Designing a nanobody against a helix-turn-helix protein

Our target is an HTH cro/C1-type domain-containing protein from Bacteroidota, possibly one domain of a larger chain.

Target sequence: MVTIGQTLQKLRESNGVSGSSIAKAAGLSTATYYNVERGYKEASFIVIFRICRFYEISLHEFADIVTPAELERPELTSIRFMEKRKAKLLRLLQEGTSSEGGTP

Starting nanobody: QVQLQESGGGLVQAGGSLRLSCAASAATIIFLRTGWYRQAPGKERAAAAAAWGGRTRYAADSVKGRFTISRDNAKNTVYLQMNSLKPEDTAVYYCAARRFVRRGYEYWGQGTQVTVSS

The predicted pose of the binder on its target:
């Protein structure tokens, strides 16, 4: 199972995106973006929102990508901590339920 | 390199149902857009259905209400459930995937034949 930062790395690699390109979209330096991926810096809401806009995915879709991994990290979380992470993801979902990305 | 392998095609009578599977390798399907295309004899390949976030987001008018897409993340597999099949659904069905940042589908399976007899 993976962290949010590891999920962002897999998303970038799977989509063939350079670190500099996604960092620019997120409003971050390239170094800061990689620190987010590595877990040395937390991704703020605005950073996550900008990343989702770059990939043309909704916050709902992003939450679907990360939610099983976050819920299945018991070694890093107490039950209270897991509830806090779930609440954060649900807030992101509620704020990002507008339009969908591309079509076939 | 991303590879897609379809299965589950075959012969079915009109009114029947069939579930196609698309197993992916060398990529995790949740990080891609996926869709199903079909090509009937003598016709151009056309989109049948597409999904985002595990839900069907597009379906051609001829298949709306009859075709749905689901996925199984643990098996890295996308499914096309086809109900109330008609002879005009006879085609080779292709699984396709694209990166989120691309507008066109880049990865294609080899296709699986679906034949619906009357």

Numbering runs sequentially along each chain, without an antibody scheme. The target's site has one side around Lys10, Leu11, Ser14 and Asn15, and another running from Phe54 to Ile65, which includes the acidic Glu56, Glu61 and Asp64. Initially, the binder's Phe31 in CDR1 and Phe100 in CDR3 meet the first side, while its Arg33 reaches Glu56 and Glu61.

All structures and binding effects here are computed estimates, untested by experiment. Each variant changes the binder and is compared with the parent, the best design so far.

1. For Arg57Gly, predicted affinity rises. This CDR2 arginine forms a salt bridge with the target's Glu100, whereas glycine makes no lasting contact. The contacts don't explain the gain, though the bridge is evidently dispensable. This becomes the parent.

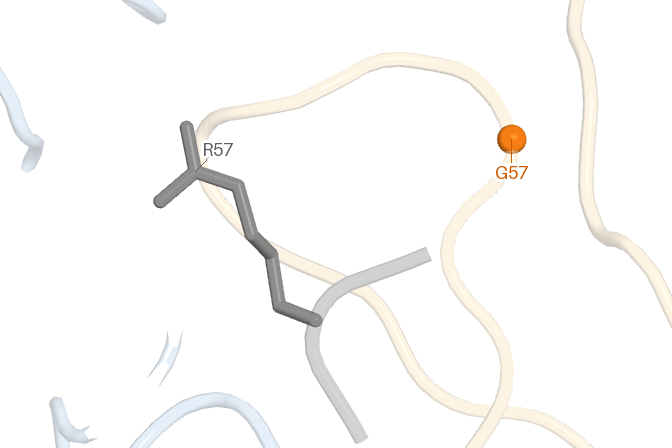
Arg57Gly with the designs superimposed and no target residue near enough to draw; close-ups show old side chains in gray, new ones in orange and target residues in blue. These views use one predicted model apiece and draw its polar contacts as dashes; the description keeps to bonds found in a majority of the models.

2. Arg33Met + Trp52Asp likely loses heavily on binding, and the model cannot place it reliably. Methionine cannot reproduce Arg33's salt bridge to the target's Glu61 or its hydrogen bond to the Glu56 backbone. Trp52 has no persistent contact in this parent, but aspartate there adds negative charge near an acidic surface. Either change could be responsible.

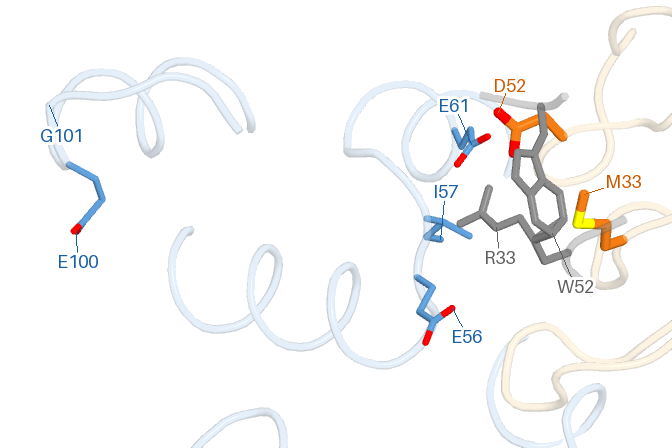
Arg33Met + Trp52Asp, with target residues including Glu56, Ile57 and Glu61.

3. Phe31Glu is predicted to be a far worse binder, with no dependable bound structure. The parent's ring nestles among the target's Lys10, Leu11, Ser14 and Ile65. Since this change comes alone, we can infer that the spot favors a nonpolar group over a carboxylate, despite the nearby lysine.

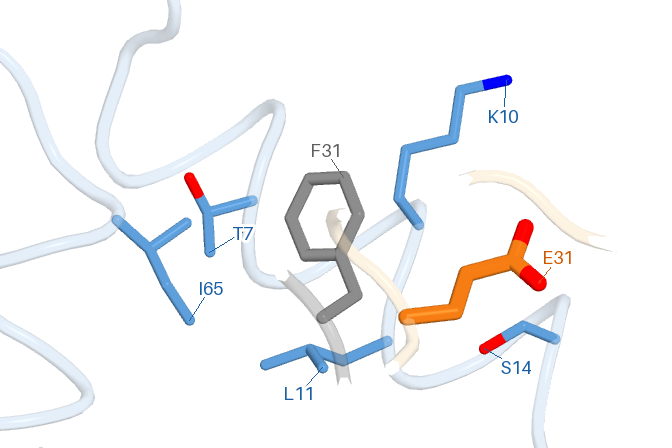
Phe31Glu, with the target's Thr7, Lys10, Leu11, Ser14 and Ile65.

4. Ile30Lys + Phe100Glu badly hurts modeled binding, leaving the placement uncertain. In the parent, Ile30 touches the target's Ile65, and Phe100 lies against Leu11, Asn15, Tyr55 and Ile57. Both changes put charge on largely hydrophobic surface, a plausible cost that we cannot divide between them.

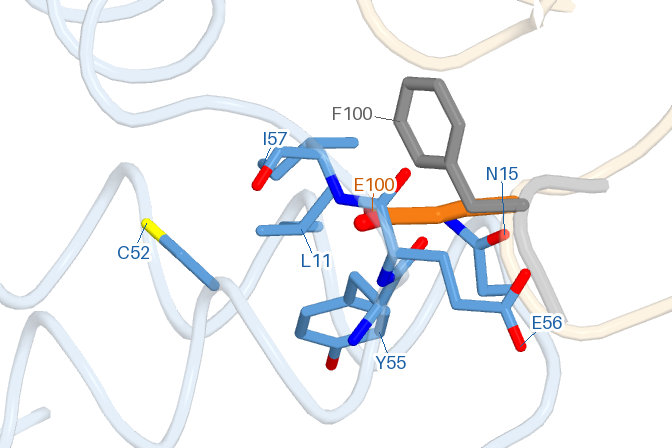
Phe100Glu superimposed on the parent, with target residues including Leu11, Asn15, Tyr55 and Ile57.

5. With Arg33Tyr + Arg102Ser + Gly104Thr, predicted affinity falls. Tyrosine hydrogen-bonds to the target's Glu61 but gives up the salt bridge and the bond to Glu56. Positions 102 and 104 stay out of contact. Elsewhere, the binder's Phe100 trades Tyr55 for Ile65, and its Arg99 bonds to the Asn15 backbone. Losing the charge pair may matter, but it isn't isolated.

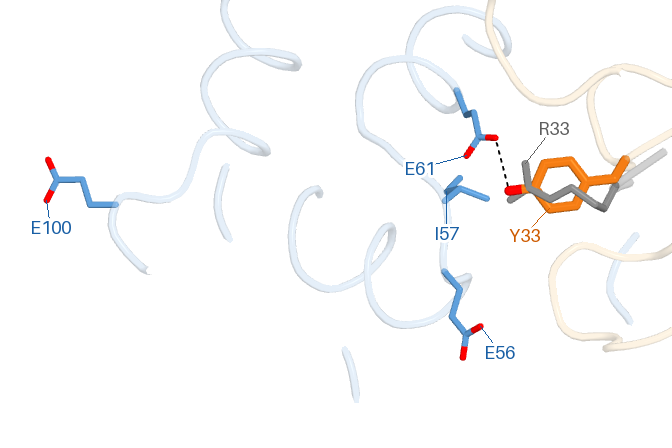
Arg33Tyr, with target residues including Glu56, Ile57 and Glu61.

6. Gly54Asp + Arg99Gly likely loses by a wide margin, and no trustworthy complex emerges. Gly54 grazes the target's Glu61 and Asp64, so aspartate there could be repelled. Meanwhile, glycine at 99 removes a CDR3 side chain that rests against the target's Asn15.

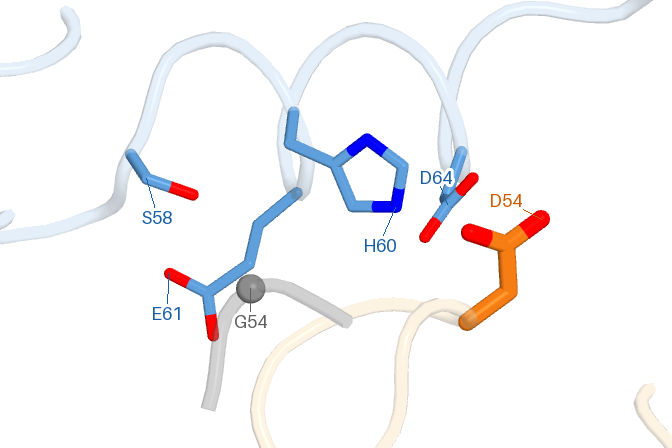
Gly54Asp superimposed on the parent, with the target's Ser58, His60, Glu61 and Asp64.

7. Phe31Thr + Trp52Thr is expected to be a worse binder. Thr31 still touches the target's Lys10 and Leu11 and hydrogen-bonds to Ser14, but no longer reaches Ile65. Thr52 gains a hydrogen bond to Glu61, and the binder shifts. The new polar contacts apparently fail to repay the lost bulk.

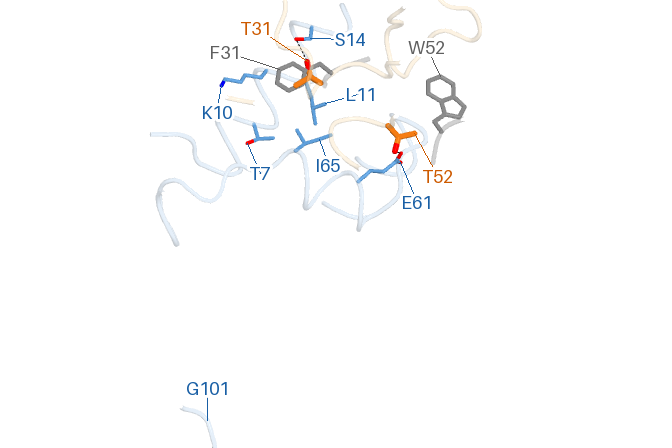
Phe31Thr + Trp52Thr, with target residues including Lys10, Leu11, Ser14, Glu61 and Ile65.

8. Trp52Ile + Arg55Leu helps predicted binding. Neither CDR2 position holds a consistent target contact before or after, so direct contacts offer no explanation. The binder does settle differently, perhaps because the smaller side chains allow it. We carry both changes forward.

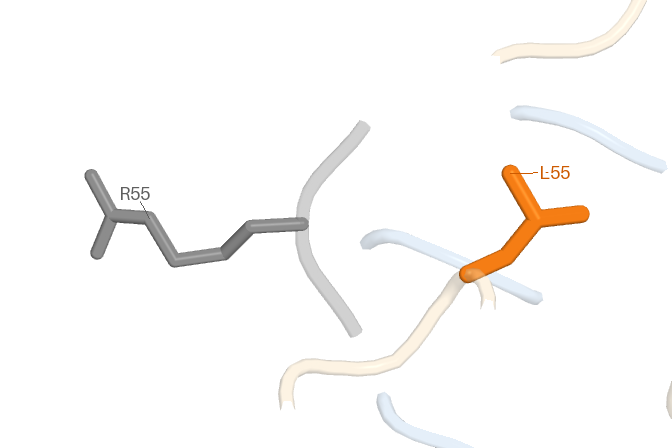
Arg55Leu with the designs superimposed and no target residue near enough to draw.

9. For Phe31Arg + Arg33Met, computed affinity drops steeply, and the binding position is unresolved. CDR1 gives up both the ring against the target's Leu11 and Ile65 and the salt bridge to Glu61. Arg31 could also be repelled by the target's Lys10.

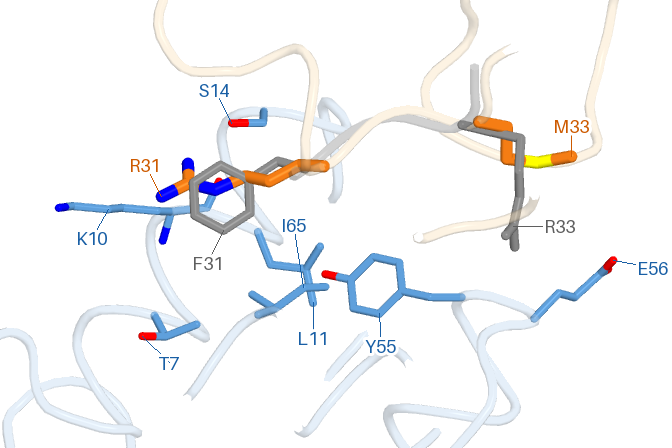
Phe31Arg + Arg33Met superimposed on the parent, with target residues including Lys10, Leu11, Glu56 and Ile65.

10. Ile29Leu + Gly57Arg + Phe100Leu likely wins on binding. The binder shifts, and the restored Arg57 takes over Arg33's bonds to the target's Glu61 and Glu56 backbone. Leu100 lets go of Leu11 but keeps Asn15, Tyr55 and Ile57, while position 29 remains out of contact. The binder's Ile52 now meets Ile57 and Glu61, and its Gly54 backbone bonds to Asp64. This closer CDR2 fit may explain the gain, though no single change can claim it. All three enter the parent.

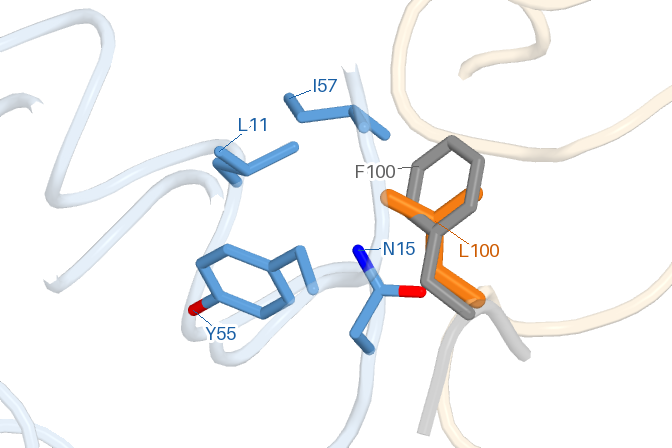
Phe100Leu, with the target's Leu11, Asn15, Tyr55 and Ile57.

11. Thr34Val is predicted to bind about as well as the parent. These similarly sized CDR1 side chains both stay clear of the target. The framework's Arg71 gains some packing against the target's Asp64, without evident benefit, and we keep threonine.

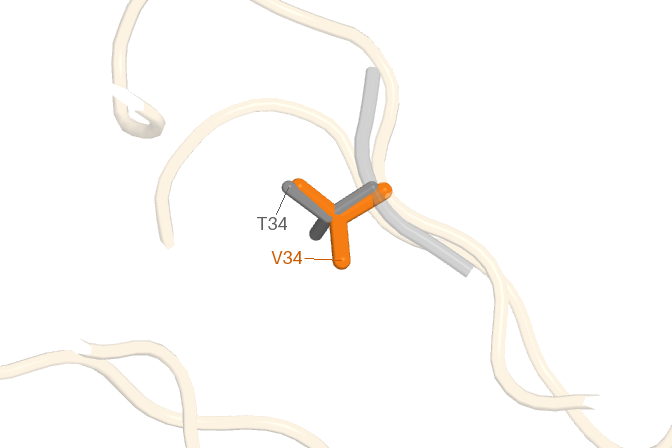
Thr34Val, with no target residue near enough to draw.

12. Leu32Tyr + Ile52Gly hurts modeled binding. Tyrosine keeps leucine's contact with the target's Ser14 and adds a bond to its backbone, but glycine loses Ile57 and only brushes Glu61. As the binder moves, Arg33 regains its old partners, while Gly54 loses Asp64 and Leu55 loses His60 and Asp64. A loosened CDR2 is a plausible cause.

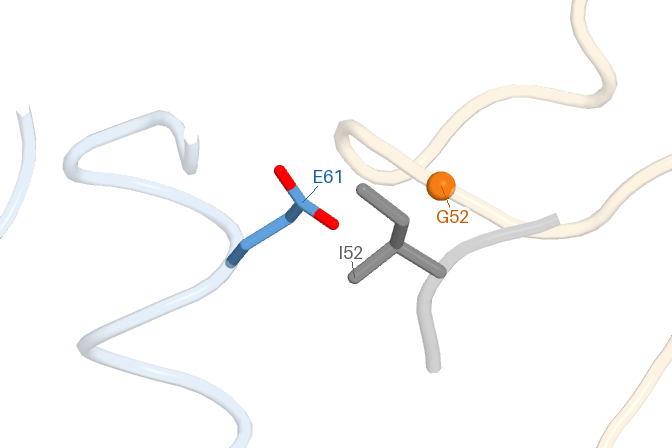
Ile52Gly with the designs superimposed, beside the target's Glu61.

13. With Ile30Leu + Ile52Arg + Gly53Phe, predicted affinity falls sharply. Yet each new residue makes contacts: Leu30 with the target's Ile65, Arg52 with Glu61 and the Glu56 backbone, and Phe53 with Ile57, Glu61 and Ile65. The binder's Gly54 loses its bond to Asp64, however, and Leu55 leaves His60 and Glu61. The added bulk may pry that part of CDR2 away.

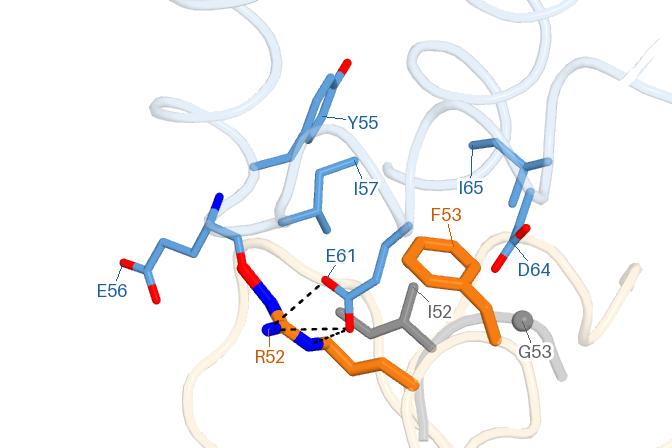
Ile52Arg + Gly53Phe, with target residues including Glu56, Ile57, Glu61, Asp64 and Ile65.

14. Phe31Leu + Leu32Val + Val101Ser likely loses badly, with no reliable docking. The first two shrink the side chains facing the target's Ser14 and its neighbors. Serine replaces a valine that sits against the target's Val17, Phe54 and Tyr55. Nonpolar coverage probably suffers in both loops, so we cannot judge Leu31 alone.

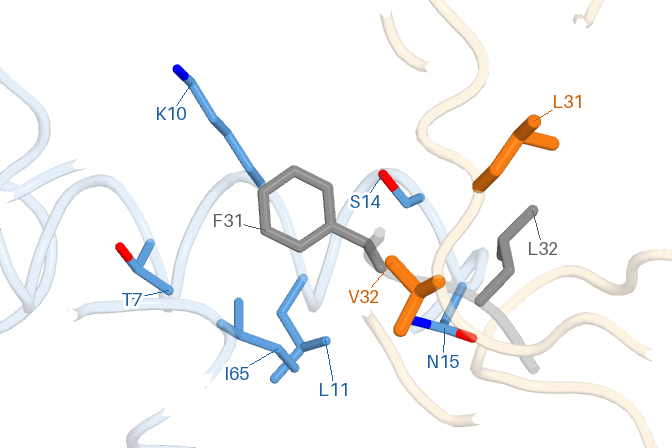
Phe31Leu + Leu32Val superimposed on the parent, with target residues including Lys10, Leu11, Ser14 and Ile65.

15. Leu55Glu is expected to be a worse binder. Leucine lies across the target's His60, Glu61 and Asp64. Glutamate hydrogen-bonds to His60 but brings its charge close to Asp64. The binder's Arg71 loses its salt bridge to Asp64, and the Glu56 backbone bond passes from Arg57 to Arg33. Repulsion and lost packing are the likely costs.

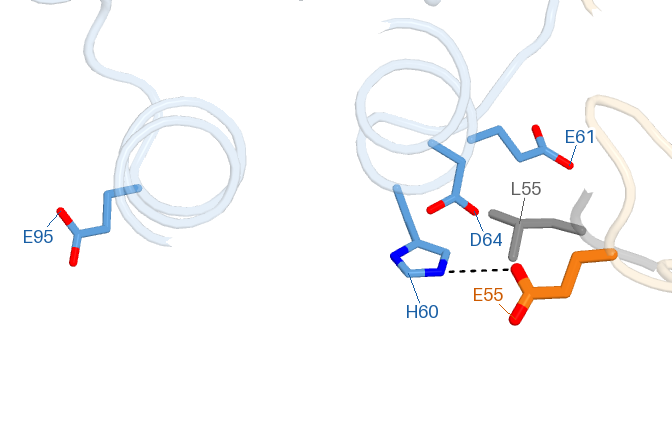
Leu55Glu, with the target's His60, Glu61, Asp64 and Glu95.

16. Leu55Arg + Arg57Tyr + Leu100Trp greatly hurts predicted binding, and its position on the target is in doubt. It removes the leucine beside the target's His60 and the arginine paired with Glu61, while tryptophan may crowd Tyr55 and Ile57. Any of these could contribute.

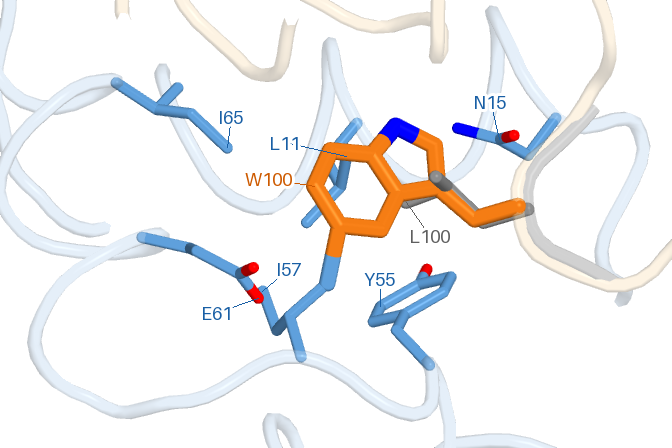
Leu100Trp, with target residues including Leu11, Asn15, Tyr55 and Ile57.

The best design overall is variant 10, predicted to bind far better than the start, with a confidently modeled interface. Its net changes are Ile29Leu + Trp52Ile + Arg55Leu + Phe100Leu.

Final nanobody: QVQLQESGGGLVQAGGSLRLSCAASAATLIFLRTGWYRQAPGKERAAAAAAIGGLTRYAADSVKGRFTISRDNAKNTVYLQMNSLKPEDTAVYYCAARRLVRRGYEYWGQGTQVTVSS

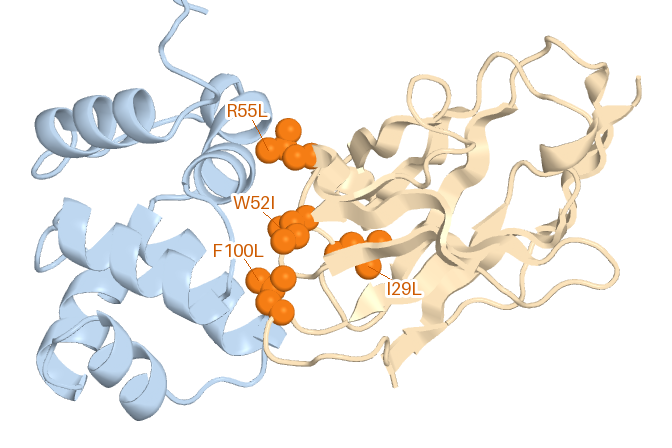
The final complex, with the target in pale blue, the binder in pale orange and side chains that differ from the start as orange spheres.

So what does this target want? The predictions favor nonpolar coverage of the region around its Leu11 and Tyr55. The binder supplies Phe31 against Lys10, Leu11, Ser14 and Ile65, Leu32 beside Ser14, Leu100 against Tyr55 and Ile57, and Val101 against Val17, Phe54 and Tyr55. Backbone hydrogen bonds from positions 31 and 100 hold the target's Asn15, with the binder's Arg99 alongside.

On the acidic side, they favor an arginine reaching the target's Glu61 and Glu56 backbone, here Arg57, with framework Arg71 pairing with Asp64. Medium aliphatic side chains at binder positions 52 and 55, and glycines at 53 and 54, appear to let CDR2 lie close.

The clearest things to avoid are negative charges at binder positions 31 and 55, each tested alone. Combined changes also caution against charge at 100, aspartate at 52 or 54, and extra bulk at 52 and 53. In these predictions, a new hydrogen bond or salt bridge tends not to pay when the surrounding packing is lost.